# Fitting a nanobody to the helices of RecX

Charged side chains sit comfortably in water, so a binder has to offer them something in return for covering them. That is the problem at this site on the bacterial regulatory protein RecX, where lysines and glutamates mingle with greasy residues across helices and nearby loops.

The target sequence: MKDKFKNPIPELVPDEVYIRLKEQNIIDEKAVRDYLIRKKFRELRSQKISAGDAIDYIREEYPYLQFDTIRKIVYQINKSNFS

The starting binder, a 126-residue nanobody: QVQLVESGGGLVQAGDSLRLSCAASGRLLRVHSVGWFRQALGKEREFVAVITAGDGSTYYTDSVKGRFTISRDNAKNTVYLQMNSLKPEDTAVYYCARYSLFSTDGYDDPGGYGYWGQGTQVTVSS

The predicted pose of the binder on its target:
Amino acid sequence: MKDKFKNPIPELVPDEVYIRLKEQNIIDEKAVRDYLIRKKFRELRSQKISAGDAIDYIREEYPYLQFDTIRKIVYQINKSNFS
Amino acid sequence: QVQLVESGGGLVQAGDSLRLSCAASGRLLRVHSVGWFRQALGKEREFVAVITAGDGSTYYTDSVKGRFTISRDNAKNTVYLQMNSLKPEDTAVYYCARYSLFSTDGYDDPGGYGYWGQGTQVTVSS
Repeated sequence: MKDKFKNPIPELVPDEVYIRLKEQNIIDEKAVRDYLIRKKFRELRSQKISAGDAIDYIREEYPYLQFDTIRKIVYQINKSNFS
Repeated sequence: QVQLVESGGGLVQAGDSLRLSCAASGRLLRVHSVGWFRQALGKEREFVAVITAGDGSTYYTDSVKGRFTISRDNAKNTVYLQMNSLKPEDTAVYYCARYSLFSTDGYDDPGGYGYWGQGTQVTVSS
């Protein structure tokens, strides 16, 4: 089971720290997801992928998120999720 | 929905060449790293080659270096595997696979790939 909790943010925390925090259920999984989405969006934009297309590629990995939800995540328009 | 379709397999003699194609529908392959894997009868699926998103760097398993070349044609949304100097030990079903955008696995790990083709048989007789 620990293999499924591979550290997705090794640039921010060491693997052993991430695993311990995850086991104690104190990782904000939504915030981690949003961080990864922003990071990937920036990478795609640096490859000259249009913003709309970049959001659509991200949606292939997060199909339960609407386009506008991802747009707000990547532009940090509203972090309270009410728009 | 992404679909990957391999083609170009067949029966050839040792020393011959083949070019495999991996065509995608739906989304541009250049956004993703694309790999080739192969599975010989009775063996685990093994990494062959990858062409990376972005700068198009290529990596190969040792047994094919210098003989196989992976390339990408963005206009045709297709990735190729040129296989030269084929040997009987290259006999396998060859699969193309699209690397997942958020994978942290190595390119040689099948678990890092979210979409797979159906495979094309390559048979090299001595």

Nothing here is measured: every structure and every effect on binding is a model's prediction. Residues are numbered sequentially along each chain, without an antibody numbering scheme.

The nanobody starts out using two loops. From CDR1, R27, L28, V31 and H32 gather around the target's Y57. From CDR3, L101 and F102 lie beside the target's K40 and E61. Salt bridges link the binder's R27 to the target's D56 and E60, its R98 to E60, and its D105 to K6. Each design below makes one or more swaps in the running best.

## S100Y

What happens when a small CDR3 serine becomes an aromatic ring? S100Y is a better predicted binder and becomes the running best. Serine only grazes the target's E61, whereas tyrosine rests against it. The binder's L101 and F102 also gain backbone hydrogen bonds to E61, and its R30 gains one to the backbone of the target's Q47. The ring plausibly covers the glutamate's carbon stem and helps seat the loop.

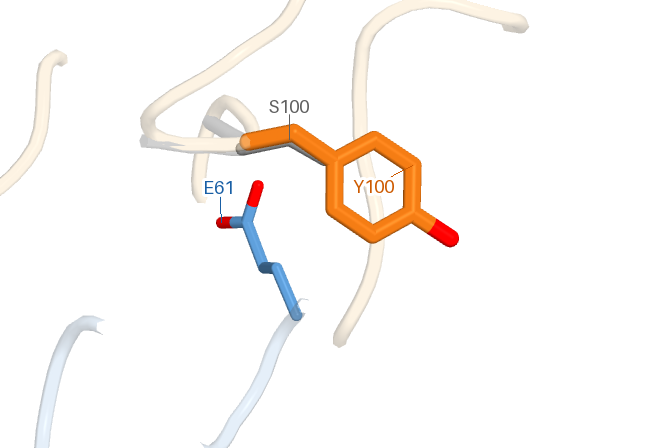
S100Y beside E61, with the old side chain in gray, the new one in orange and the target in blue. Only one of the repeated predictions is pictured each time, with dashes for its possible hydrogen bonds; the text counts only contacts that most of the models share.

## L101V

Can valine stand in for the leucine next door? L101V is a far poorer predicted binder. Leucine lies against the target's K40, Y57 and E61, with backbone hydrogen bonds to K40 and E61. With valine, the model cannot place the nanobody reliably. Valine has the same backbone groups, so the likely issue is the shape of its shorter, earlier-branching side chain.

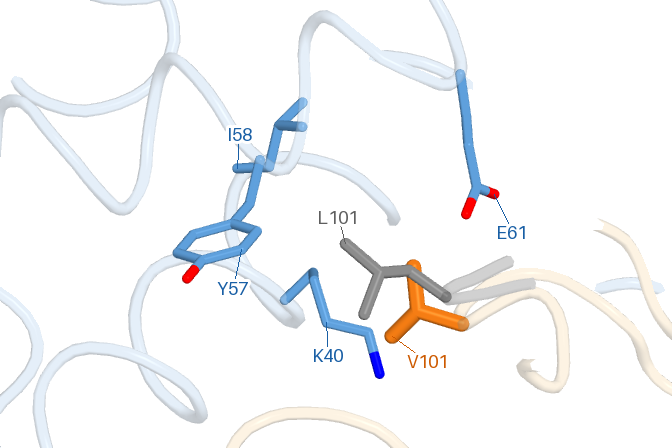
L101V laid onto the earlier pose, near the target's K40, Y57, I58 and E61.

## Y100I+L101I+F102W

What about three new hydrophobic side chains in a row in CDR3? Y100I+L101I+F102W gives a much poorer predicted binder. No dependable complex emerges to replace the old contacts, including those of the binder's F102 with the target's L36, I37, K40, I58, E61 and Y62. Greasiness alone seems insufficient, though no single swap can be blamed.

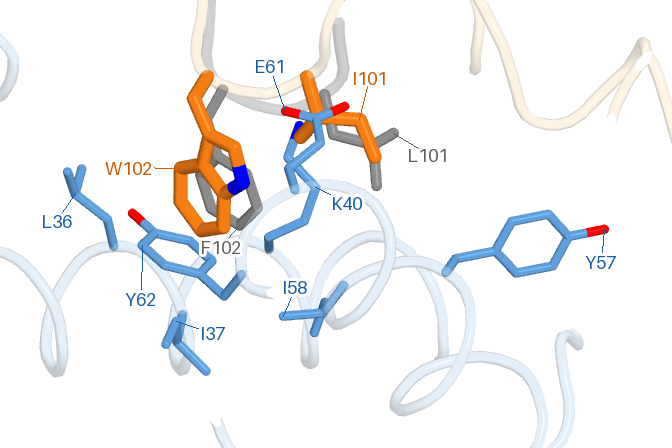
F102W and L101I laid onto the earlier pose, among target residues including L36, K40, Y57 and Y62.

## F102S

How does serine fare in place of the CDR3 phenylalanine? As a predicted binder, F102S is far poorer, and its placement is uncertain. Phenylalanine nestles in a hydrophobic patch formed by the target's L36, I37, I58 and Y62, which a small polar side chain presumably cannot fill.

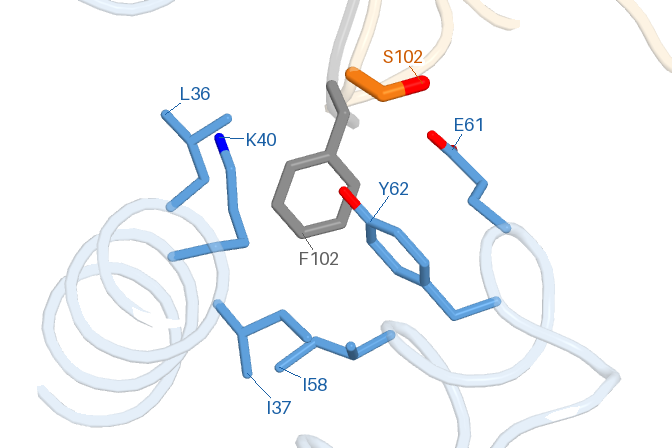
F102S laid onto the earlier pose, near the target's L36, I37, I58 and Y62.

## D105Y

What comes of trading a CDR3 charge for a ring? D105Y is about as good a predicted binder as the running best, which stays in place. Aspartate's salt bridge to the target's K6 disappears, and tyrosine finds no lasting partner. The bridge may be worth little because water competes for both charges.

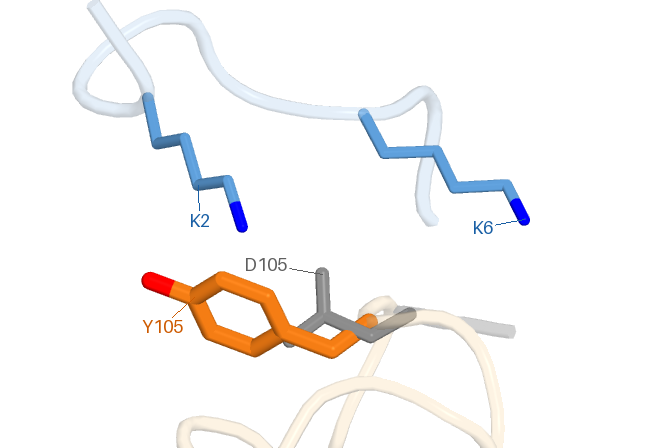
D105Y near the target's K2 and K6.

## T104L

And if a CDR3 threonine turns into leucine? T104L makes a better predicted binder, so it joins S100Y in the running best. Threonine only brushes the target's K6 and P8, while leucine settles against both. A proline ring and a lysine's carbon chain offer nonpolar surface, which probably suits the longer, greasier residue.

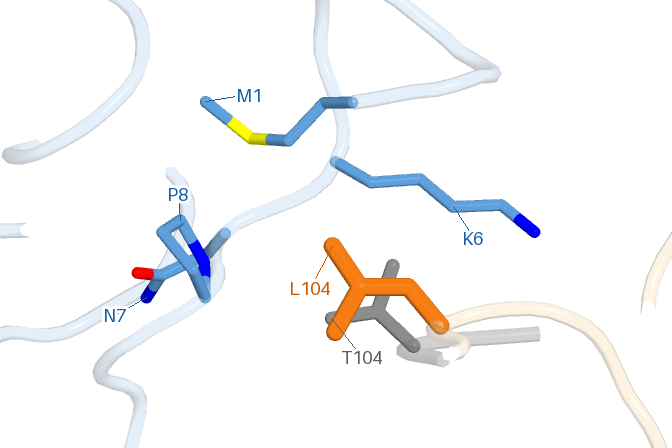
T104L beside the target's M1, K6, N7 and P8.

## L104Q

Does glutamine serve at the same position? L104Q is a poorer predicted binder, and leucine stays. Glutamine still lies against the target's K6 and P8, so reach alone appears insufficient. Its amide likely gains less from leaving water than leucine's hydrocarbon does.

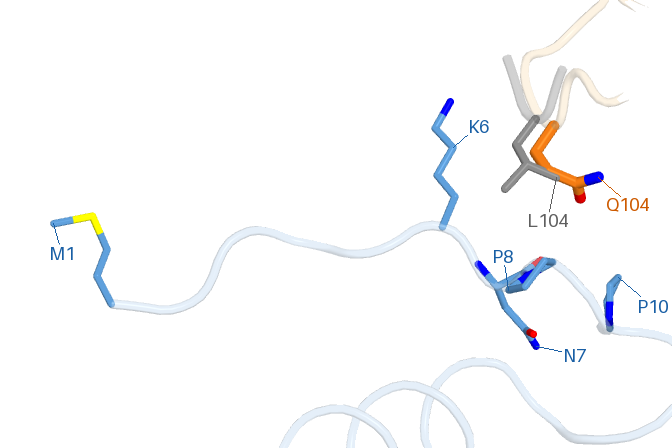
L104Q near target residues including K6, P8 and P10.

## G106S

What does adding a side chain to this CDR3 glycine do? G106S yields a much poorer predicted binder. Neither residue keeps in touch with the target, yet the nanobody changes position and its H32 loses contact with the target's Y57. Local contacts do not explain this; the loop may need a bend that glycine adopts most easily.

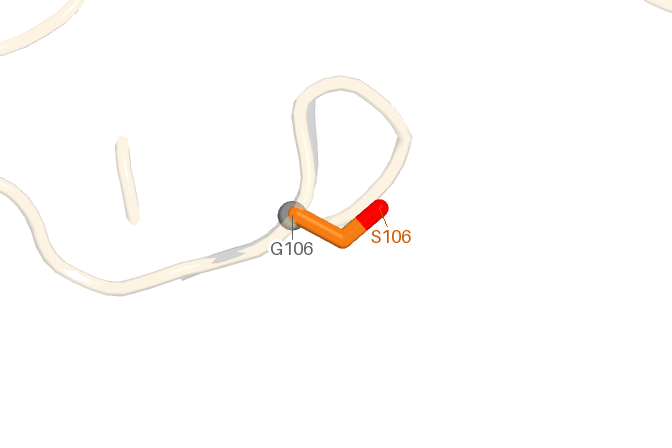
G106S, with no target residue close enough to be drawn.

## R30M

Over in CDR1, can methionine replace arginine? The R30M design is a far poorer predicted binder. Arginine hydrogen-bonds to the backbone of the target's Q47, while methionine cannot donate such a bond and only skims Q47 and I49. The nanobody also sits differently, and its L101 loses the backbone hydrogen bond to the target's K40. In this design, arginine may help hold the orientation.

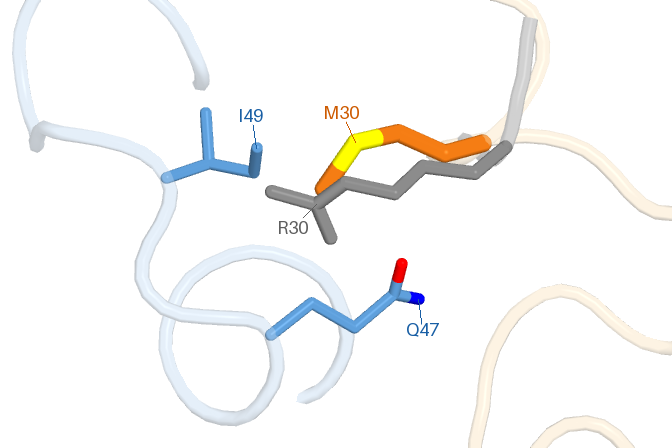
R30M beside the target's Q47 and I49.

## G54A

How does CDR2 respond to an extra methyl group? G54A is neither a better nor a poorer predicted binder to speak of, and is not carried forward. Glycine has only a glancing contact with the target's Q47, and alanine has no consistent one, which suggests a peripheral position.

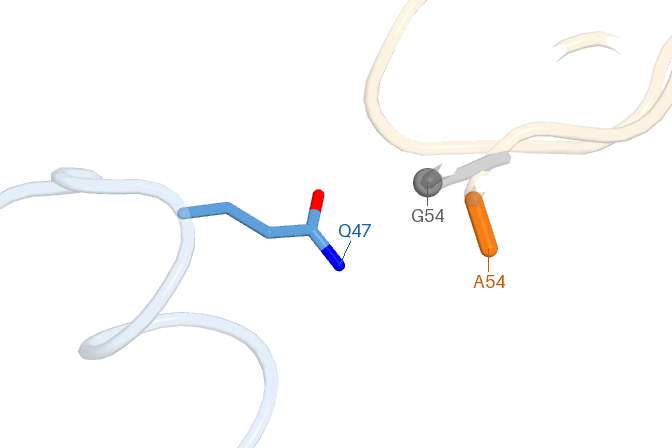
G54A near the target's Q47.

## L101Y

What if the leucine at 101 in CDR3 becomes an aromatic residue? L101Y is a far poorer predicted binder, with no trustworthy arrangement on the target. Since both the smaller valine and the larger tyrosine fare badly, the space among the target's K40, Y57 and E61 seems closely matched to leucine.

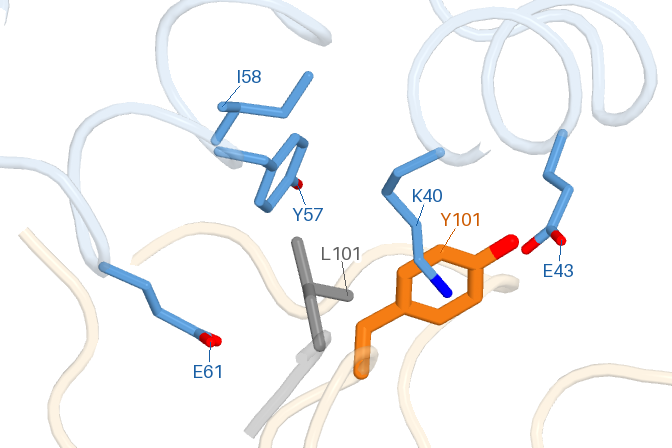
L101Y laid onto the earlier pose, near target residues including K40, E43, Y57 and E61.

## Y100S+L104I+G112A

What follows from restoring serine at 100 alongside two modest CDR3 swaps? Y100S+L104I+G112A comes out a poorer predicted binder. Serine again just grazes the target's E61, and the binder's L101 and F102 lose their backbone hydrogen bonds to it, although L101 now meets the target's I58. Isoleucine keeps the contacts with the target's K6 and P8, and the binder's position 112 has no regular partner before or after. The lost bonds mirror S100Y, which points to the missing ring without clearing the other swaps.

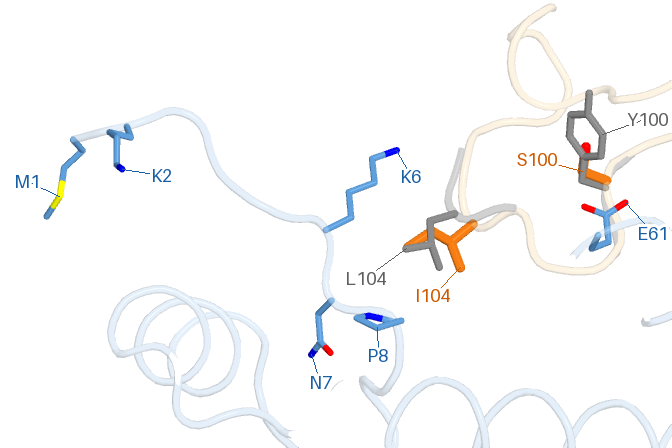
L104I and Y100S near target residues including K6, P8 and E61.

## R30M+H32Y+Y99R

How do two CDR1 swaps and one in CDR3 work together? R30M+H32Y+Y99R is a better predicted binder, and all three enter the running best. The binder's Y32 keeps histidine's contact with the target's Y57 and adds a hydrogen bond to E60, while the binder's V31 now reaches the target's L44. Methionine again gives up the bond to the target's Q47, and neither residue at binder position 99 engages RecX consistently.

Tyrosine's longer reach is an appealing explanation, but neither H32Y nor Y99R is tested alone. R30M by itself is a far poorer predicted binder, so its effect may depend on its company.

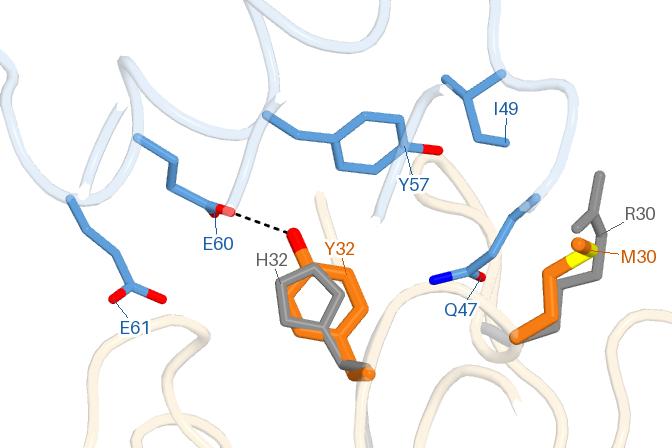
H32Y and R30M near the target's Q47, I49, Y57, E60 and E61.

## F102D

Can an acid take the place of phenylalanine in CDR3? F102D is a much poorer predicted binder, and the model settles on no convincing complex. Aspartate might pair with the target's K40, but it would bring a charge into the hydrophobic patch, close to the target's like-charged E61, and leave the ring's space unfilled.

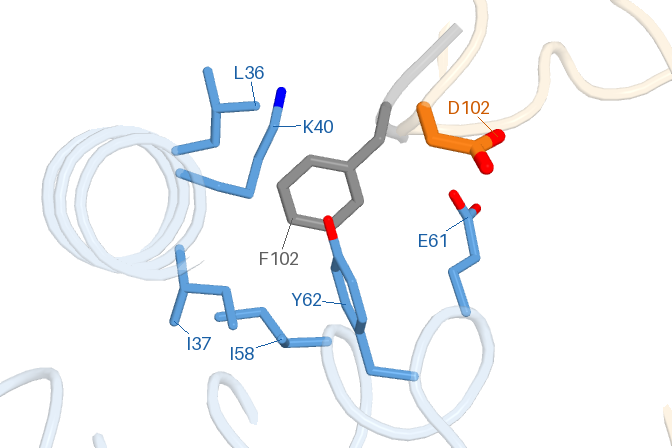
F102D laid onto the earlier pose, near target residues including L36, K40, I58 and E61.

## Y32F+Y100G+L104I

What results from trimming both tyrosines and rebranching the leucine at 104? Y32F+Y100G+L104I is a poorer predicted binder. Phenylalanine still touches the target's Y57 but lacks the hydroxyl that bonds to E60. Glycine scarcely meets the target's E61, and the binder's F102 loses its backbone bond there. Isoleucine retains the target's K6 and P8, and the binder's R27 gains contact with the target's E60. Either lost hydrogen bond could matter, but the swaps cannot be separated.

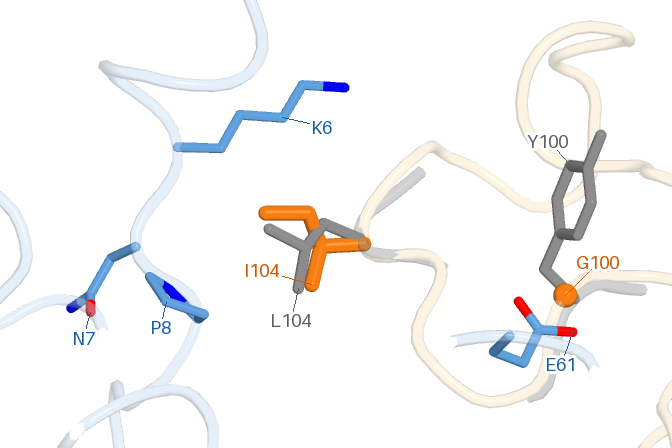
L104I and Y100G near the target's K6, N7, P8 and E61.

## F102H

How does a polar ring do at position 102 of CDR3? F102H makes a far poorer predicted binder. Histidine keeps the backbone hydrogen bond to the target's E61, adds a side-chain bond to it, and still touches Y62. However, it loses the target's L36, I37, K40 and I58. As with serine and aspartate, polar chemistry seems a bad trade for phenylalanine's hydrophobic fit.

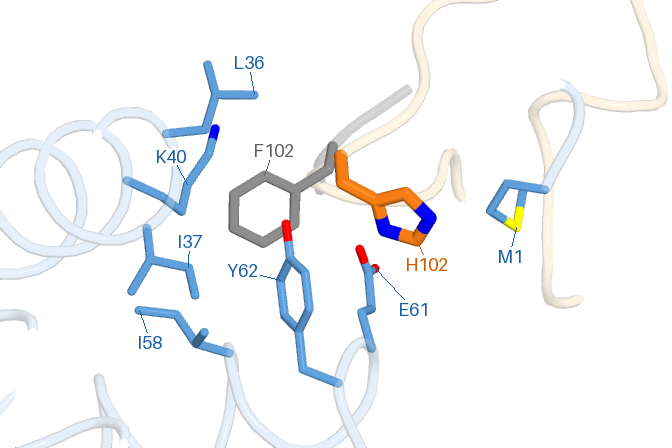
F102H among target residues including L36, I37, I58, E61 and Y62.

## What RecX wants from a binder

The overall best design carries R30M+H32Y+Y99R+S100Y+T104L. It is a far better predicted binder than the starting nanobody, and its interface is modelled with confidence.

Its sequence: QVQLVESGGGLVQAGDSLRLSCAASGRLLMVYSVGWFRQALGKEREFVAVITAGDGSTYYTDSVKGRFTISRDNAKNTVYLQMNSLKPEDTAVYYCARRYLFSLDGYDDPGGYGYWGQGTQVTVSS

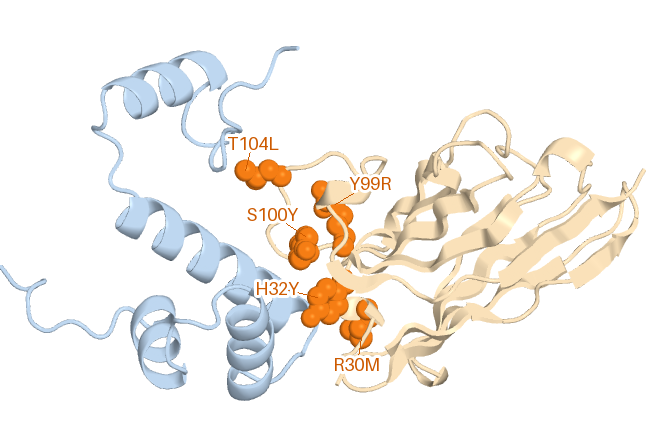
The whole final complex, with the target in pale blue, the binder in pale orange and the side chains that differ from the start as orange spheres.

The predictions favor a closely fitted hydrophobic core in CDR3. The binder's F102 fills the patch around the target's L36, I37, I58 and Y62, and its L101 fits among the target's K40, Y57 and E61. Beside that core, they favor tyrosine at binder position 100, against the target's E61, and leucine at 104, against the target's K6 and P8.

CDR1 supports the core by surrounding the target's Y57. The binder's R27, Y32 and R98 supply charged or hydrogen-bonding partners for the target's E60, though their individual worth is untested. The salt bridge from the binder's D105 looks dispensable, and its position 54 tolerates alanine.

The predictions argue against small or polar residues at binder position 102, resizing L101, putting an amide at 104, replacing G106 with serine, or making R30M on its own. Above all, they favor matching the shape of RecX's nonpolar surface, including the carbon stems of its charged residues, with hydrogen bonds added where they leave that fit intact.